The target is a DUF2170 family protein from Roseibium sp. RKSG952.

Target sequence: MTTVSTPWAAQTLKTAIESCEDLLPGEFTCEALGESALEVTVEAAGDLKLYVGITGEQIVTSTLLWARDEQENPEGFEATMLRNHKELLPLCALGIKEINGREYYELFGSMSSRSVLASVITEFRTIANNAIEMAKDLHPSKQLAA

Starting binder sequence: SIKEIIEEILEQLPEDDDSYETVERILEIVDEDDDPDDEDEAAEFINLLFVLAPNNPSLKSLIFRFFS

A model of the two together, with the target as the first chain:
């Protein structure tokens, strides 16, 4: 029964998540935006927003962390993360995205739009957990640019 | 403003683009927001647009032109 899978669209993925019995209540609140985007709110992570794009054969999931200009020694931080990425960030990657002339760190992951639901849920949980841990251990709130 | 930019993107995006309706929905959310041009809120809306860029050359070109 696994010879061919149908690619997700935003609404079919939302419906599948809403029907999933293995989620905690309110774990993921999903808003489908047409067929190409899903906005996922993770209540337990301070209402963290995961932005999900479903385009062709790819699902990309992204969340913004903090601005690069808020980071102490950004080049050193980035070099450390790049060298240890595989060990520190399961199922996702740290990136830098320029938005309106300001650079932000983001966590993102990509997978096939034909991935089974369990894999998609694991991706969302893992990115959210990585974001929480990064915010606790690496967030610049104690390193404000003073 | 971010609303005006998204309106311009919709004017230039082919109406049969796979993500056209998705961008319309994003515009609706921006239009209902109390302060969509707040720096933090705008970054979130723009990041939401960026997740649509892979495998969509028309929309990607527009997003990068306005926000990158």
């Amino acid at each position: 029964m696994t010879t061919v899978s149908t690619p997700w669209a935003a609404q079919t993925l939302k419906t599948a998540i809403e029907s999933c019995e293995d989620l905690l209540p309110g774990e993921f609140t999903c808003e489908a935006l047409g067929e190409s985007a899903l906005e996922v709110t993770v209540e337990a992570a301070g209402d963290l927003k995961l932005y999900v794009g479903i385009t062709g054969e790819q699902i990309v999931t992204s969340t913004l962390l903090w601005a690069r200009d808020e980071q102490e020694n950004p080049e050193g931080f980035e070099a450390t993360m790049l060298r240890n990425h595989k060990e520190l960030l399961p199922l996702c990657a740290l990136g830098i995205k320029e938005i309106n002339g300001r650079e932000y760190y983001e966590l993102f992951g990509s997978m096939s739009s034909r991935s089974v639901l369990a894999s998609v849920i694991t991706e969302f949980r893992t990115i959210a957990n990585n974001a929480i841990e990064m915010a606790k251990d690496l967030h610049p709130s104690k390193q404000l640019a003073a | 403003s971010i609303k005006e930019i998204i309106e311009e993107i919709l004017e230039q995006l082919p109406e049969d683009d796979d993500s056209y309706e998705t961008v319309e929905r994003i515009l609706e959310i921006v239009d209902e927001d109390d302060d969509p041009d707040d720096e933090d809120e705008a970054a979130e809306f723009i990041n939401l647009l960026f997740v649509l860029a892979p495998n969509n050359p028309s929309l990607k070109s527009l997003i990068f032109r306005f926000f990158s």

All structures and binding outcomes here are predicted by computation, not measured.

## Variant 1: positions 46, 51 and 67

The binder changes are I to K at position 46, V to Y at 51 and F to R at 67. I46 touches target I99, V51 sits against target Y51, V52, G53 and V60, and F67 shares a backbone hydrogen bond with target N100. The modelled interaction gets much weaker, with no reliable placement. Crowding at 51 could contribute, but no change is isolated.

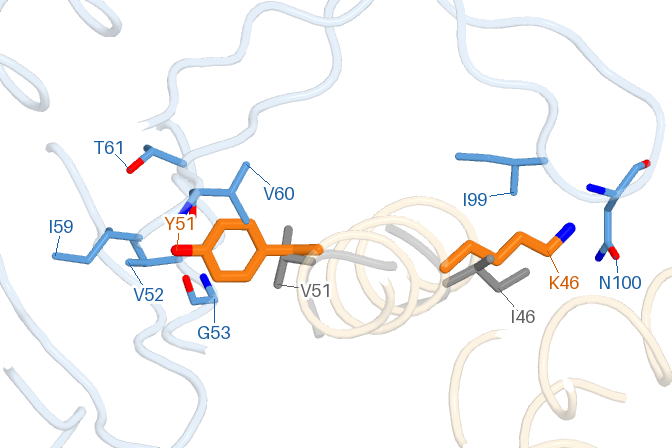
Changes at 46 and 51, overlaid on the earlier pose near target V60 and I99, with old side chains gray, new ones orange and target residues blue. Dashes in these pictures mark polar contacts in a single prediction; some don't hold up in repeat predictions, and the text doesn't count them.

## Variant 2: position 54

P to N at position 54 replaces a loop residue whose backbone hydrogen-bonds to target T55. This greatly underperforms the starting design in silico. N54 rests against T55 and the binder sits differently, suggesting that proline's rigidity helps set the pose.

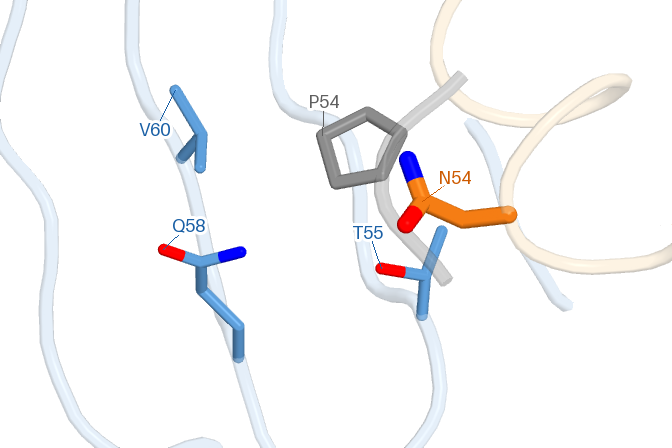
P to N at 54, near target T55, Q58 and V60.

## Variant 3: positions 43 and 54

A to F at position 43 accompanies P to K at 54. A43 nestles against target I99 and Y104, while P54 bonds to target T55. The modelled interaction is far weaker, and no dependable pose emerges. Either the bulky ring or the loss of proline may be responsible.

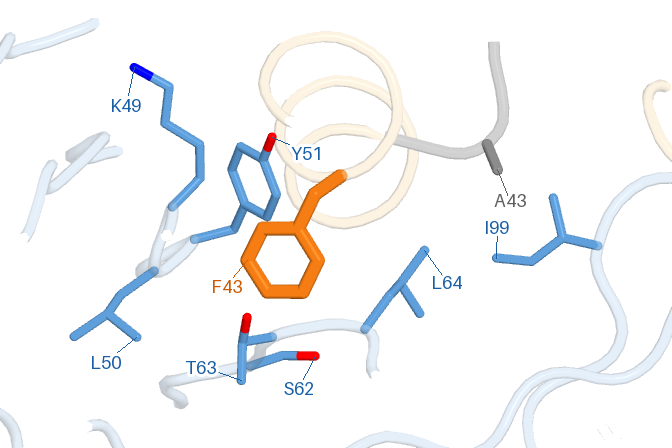
A to F at 43, overlaid on the earlier pose near target Y51, L64 and I99.

## Variant 4: positions 29 and 47

The changes are I to K at position 29, which touches target L33, and N to L at 47, which hydrogen-bonds to target S62. The variant outperforms the start in silico and becomes the incumbent.

K29 keeps the L33 contact and adds salt bridges to target E31 and E39. L47 packs against target Y51, S62, T63 and L64, while binder F67 loses its backbone bond. Lysine plausibly suits a hydrophobic spot bordered by acids, and leucine a largely nonpolar patch, though their contributions cannot be separated.

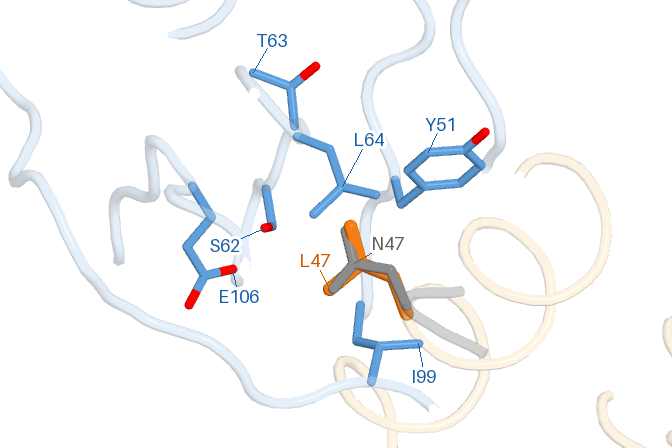
N to L at 47, near target Y51, S62, T63 and L64.

## Variant 5: positions 29 and 48

K to Y at position 29 replaces the partner of target E31 and E39, and L to R at 48 replaces a contact with target L33 and Y51. The modelled interaction weakens sharply, leaving the pose uncertain. Lost salt bridges and a buried charge are both plausible causes.

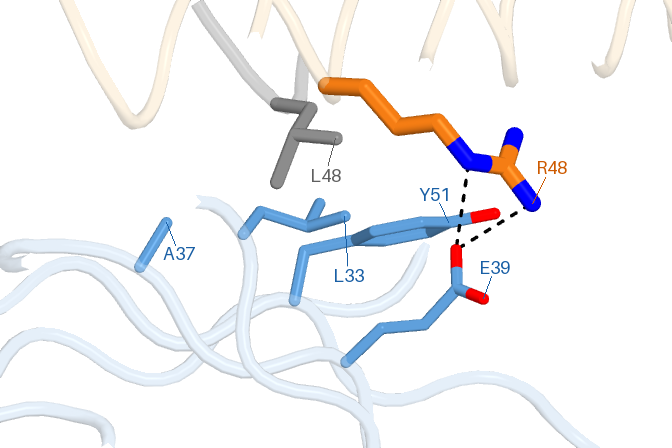
L to R at 48, near target L33, E39 and Y51.

## Variant 6: position 44

E to Q at position 44 alters a residue that touches and hydrogen-bonds to target Y51. The modelled interaction gets stronger, and the change is carried forward. Q44 keeps both contacts and reaches target L64, while binder E39 gains packing against target R102. A neutral amide probably costs less to bury here than a carboxylate.

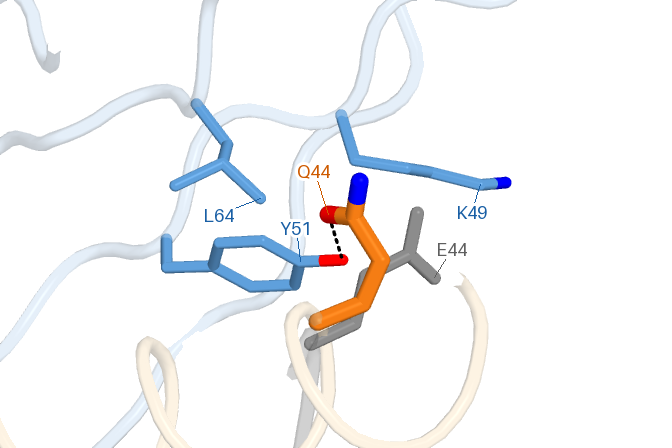
E to Q at 44, near target K49, Y51 and L64.

## Variant 7: position 25

The change is R to Q at position 25, which leans on target L33. The modelled interaction is essentially unchanged, so the incumbent stays. Q25 retains that contact and adds a hydrogen bond to the target G34 backbone, without evident net benefit.

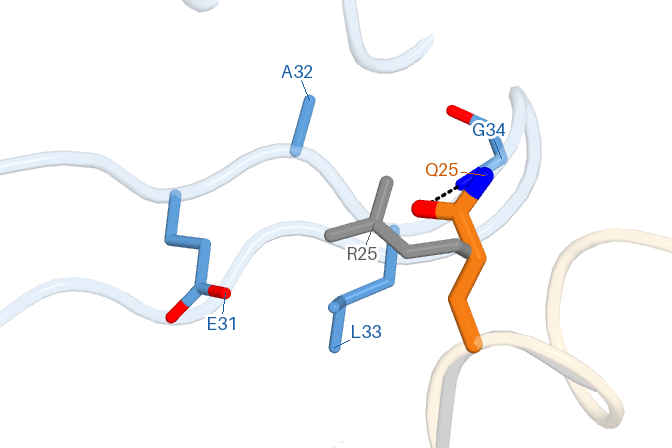
R to Q at 25, near target L33 and G34.

## Variant 8: position 18

D to E at position 18 lengthens a loop residue whose backbone bonds to target S36. The variant performs about level in silico and is not kept. The bond persists, presumably because it does not depend on side-chain length.

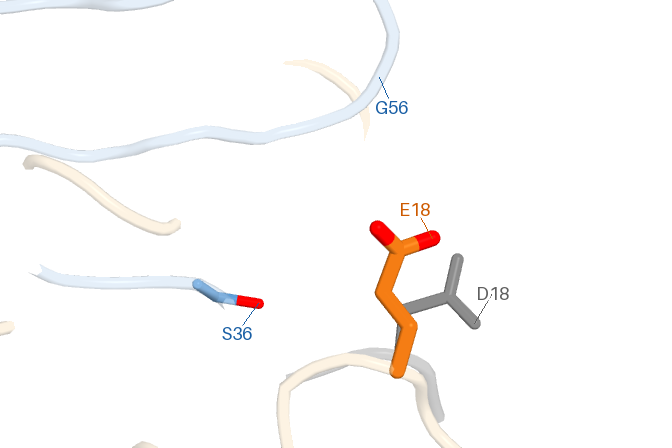
D to E at 18, near target S36 and G56.

## Variant 9: positions 25, 44 and 54

This variant combines R to D at position 25, Q to N at 44 and P to V at 54. The old residues contact target L33, Y51 with L64, and T55, respectively. It underperforms in silico. D25 gains a bond to target G34 and V54 reaches target V60, but N44 loses the Y51 hydrogen bond and L64 contact, perhaps through shorter reach. Binder D18, S19 and E21 also lose contacts.

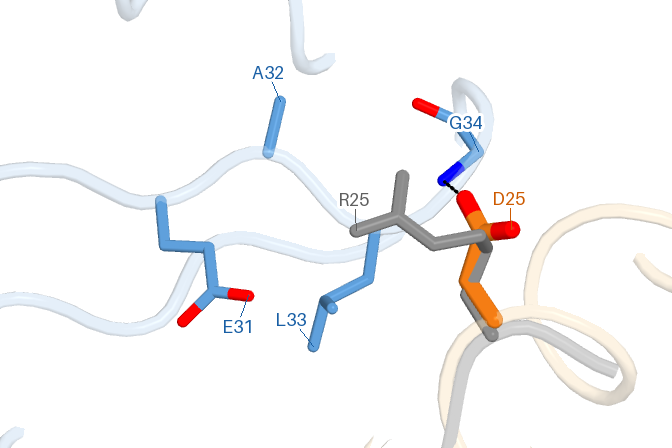
R to D at 25, near target E31, L33 and G34.

## Variant 10: positions 29, 44 and 46

K to H at position 29 joins Q to L at 44 and I to Y at 46. K29 pairs with target E31 and E39, Q44 bonds to target Y51, and I46 touches target I99. A much weaker modelled interaction results, without a trustworthy pose. Giving up lysine's charge and glutamine's hydrogen bond may contribute.

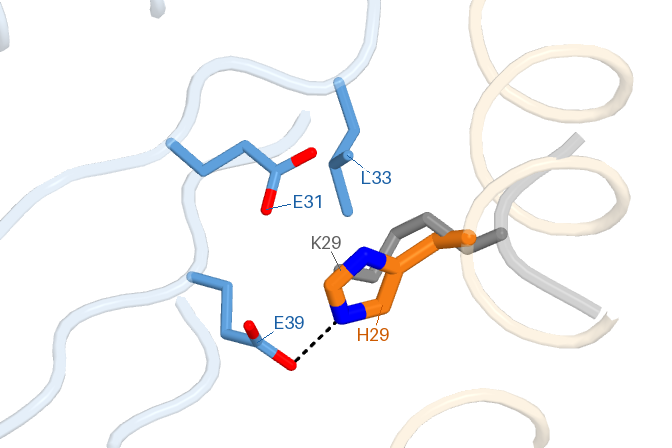
K to H at 29, near target E31, L33 and E39.

## Variant 11: positions 54 and 55

P to T at position 54 and N to Q at 55 alter two residues that hydrogen-bond to target T55. In silico, the pair underperforms by a wide margin. Both bonds disappear: T54 meets target V60, while Q55 touches target T55 and G56 and bonds to the E57 backbone. Binder S19, A43 and Q44 lose contacts too, suggesting a disturbance beyond the loop.

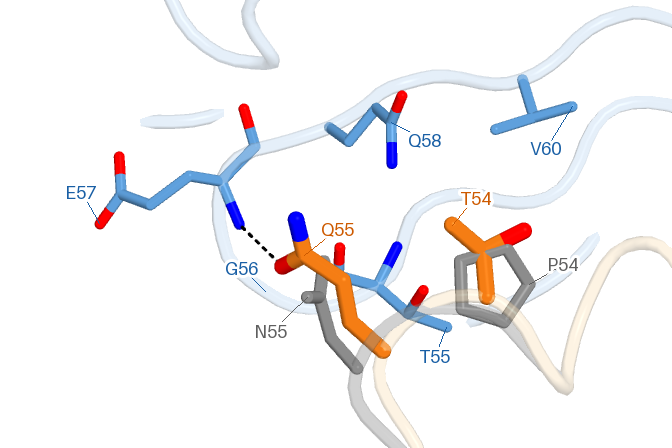
P to T at 54 and N to Q at 55, near target T55, E57 and V60.

## Variant 12: position 39

E to W at binder position 39 replaces the salt-bridge partner of target R102. The modelled interaction gets far weaker. W39 lies against target N100 instead, and binder D18 and S19 release target S36. The charge pair likely helps hold the binder's orientation.

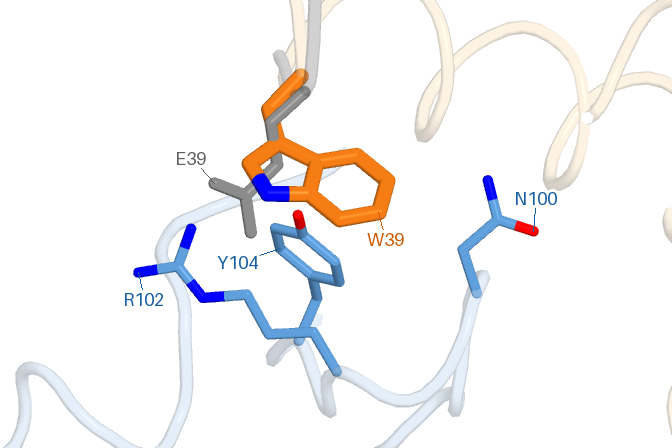
E to W at 39, near target N100 and R102.

## Variant 13: positions 39 and 48

The binder takes E to D at position 39, which pairs with target R102, and L to E at 48, which touches target L33 and Y51. It underperforms heavily in silico. D39 keeps the salt bridge, but E48 lies close to target E39, making repulsion a likely cause. The bonds from binder D18 and S19 are again lost.

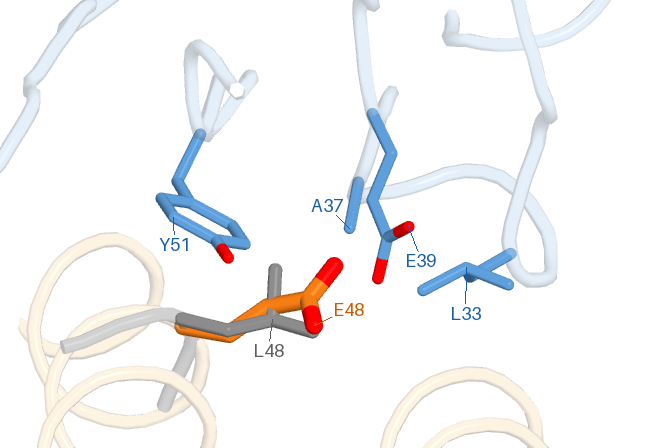
L to E at 48, near target L33, E39 and Y51.

## Variant 14: positions 39, 46 and 48

The changes are E to L at position 39, I to M at 46 and L to I at 48. The old residues contact target R102, I99, and L33 with Y51, respectively. The modelled interaction weakens greatly. M46 still touches I99, but L39 only grazes target R102 and Y104, and I48 loses L33. The missing salt bridge and reduced packing may both matter.

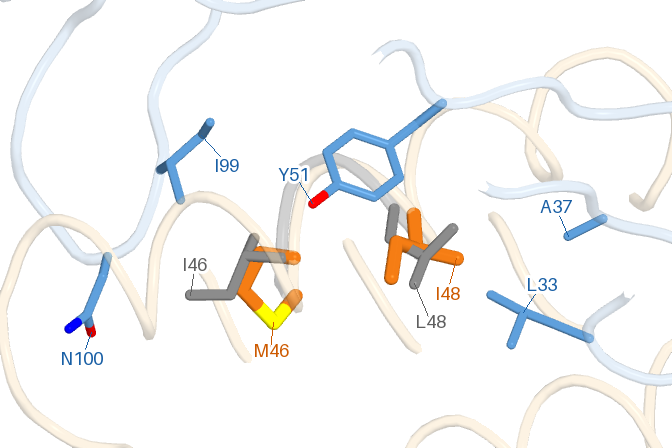
I to M at 46 and L to I at 48, near target L33, Y51 and I99.

## Variant 15: position 52

L to K at position 52 changes a residue resting on target S36. The variant severely underperforms in silico and cannot be placed reliably. This site probably shields a side chain too much to accommodate lysine's charge.

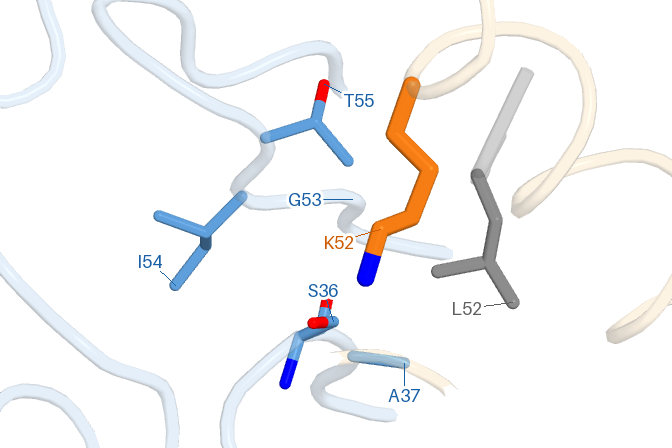
L to K at 52, overlaid on the earlier pose near target S36 and A37.

## Variant 16: positions 50 and 51

F to E at position 50 comes with V to E at 51. F50 lies against target K97, and V51 against target Y51, V52, G53 and V60. The modelled interaction becomes much weaker. E50 forms a salt bridge with K97 and E51 hydrogen-bonds to target G53 and S62, yet these apparently cannot repay the lost hydrophobic packing and the cost of burying charge.

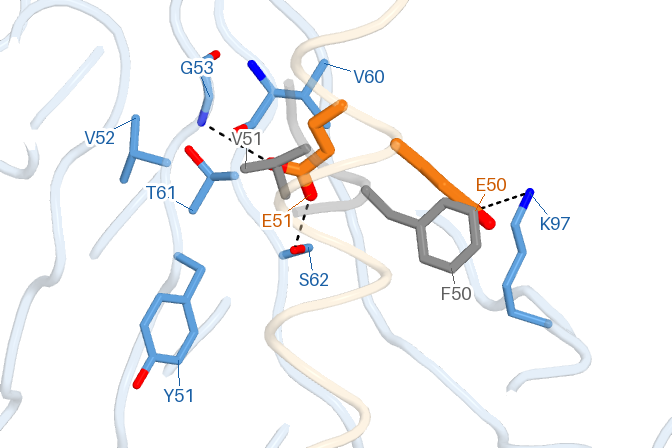
F to E at 50 and V to E at 51, near target G53, S62 and K97.

## Variant 17: positions 22, 25 and 48

T to S at position 22 accompanies R to Q at 25 and L to F at 48. All three old residues touch target L33; T22 also contacts target S36 and A37, and L48 target Y51. The variant outperforms the incumbent in silico, and all three changes are kept.

S22 hydrogen-bonds to the target backbone at L33, S36 and A37, and Q25 at G34. F48 spreads across target L33, A37, L38, E39 and Y51. Binder L52 gains target A37, and F67 regains its bond to target N100. Since Q25 alone makes little difference, the ring's broader packing or serine's extra bond seems the likelier source of the gain.

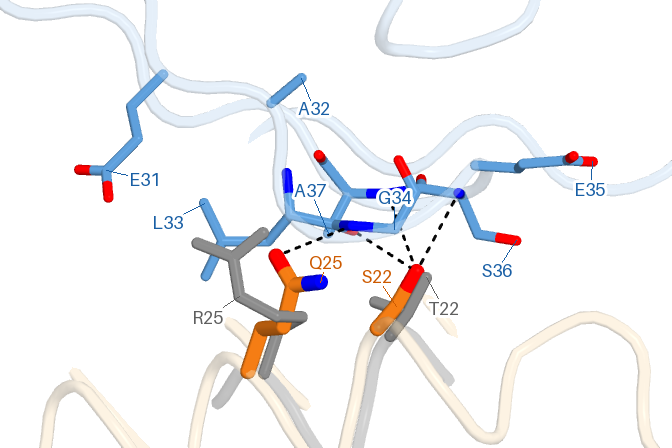
T to S at 22 and R to Q at 25, near target L33, G34, S36 and A37.

## The resulting design

Variant 17 is the best overall, far outperforming the start in silico. It carries S22, Q25, K29, Q44, L47 and F48.

Final binder sequence: SIKEIIEEILEQLPEDDDSYESVEQILEKVDEDDDPDDEDEAAQFILFLFVLAPNNPSLKSLIFRFFS

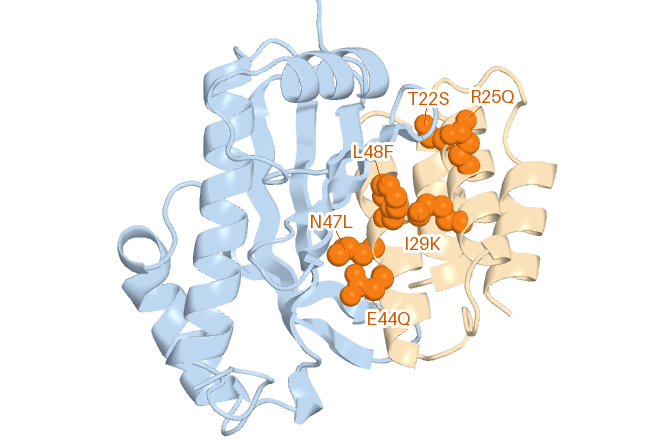
The whole final complex, with the target pale blue, the binder pale orange and side chains that differ from the start as orange spheres.

The predictions favor a hydrophobic center on the binder's third helix: L47 and F48 against target Y51, compact V51 over target G53 and V60, and L52 beside target S36 and A37. Small A43 and nonpolar I46 and F50 flank it, although these are tested only alongside other changes.

Around that center, they favor lysine at 29 for target E31 and E39, glutamate at 39 for target R102, and neutral glutamine at 44 for target Y51. Small, polar S22 bonds to the target backbone, and P54 and N55 hold target T55. Positions 18 and 25 tolerate glutamate and glutamine, respectively.

The predictions disfavor charge at 48, 51 or 52, loss of either salt-bridging residue, and replacement of P54, even in variants that gain new polar contacts.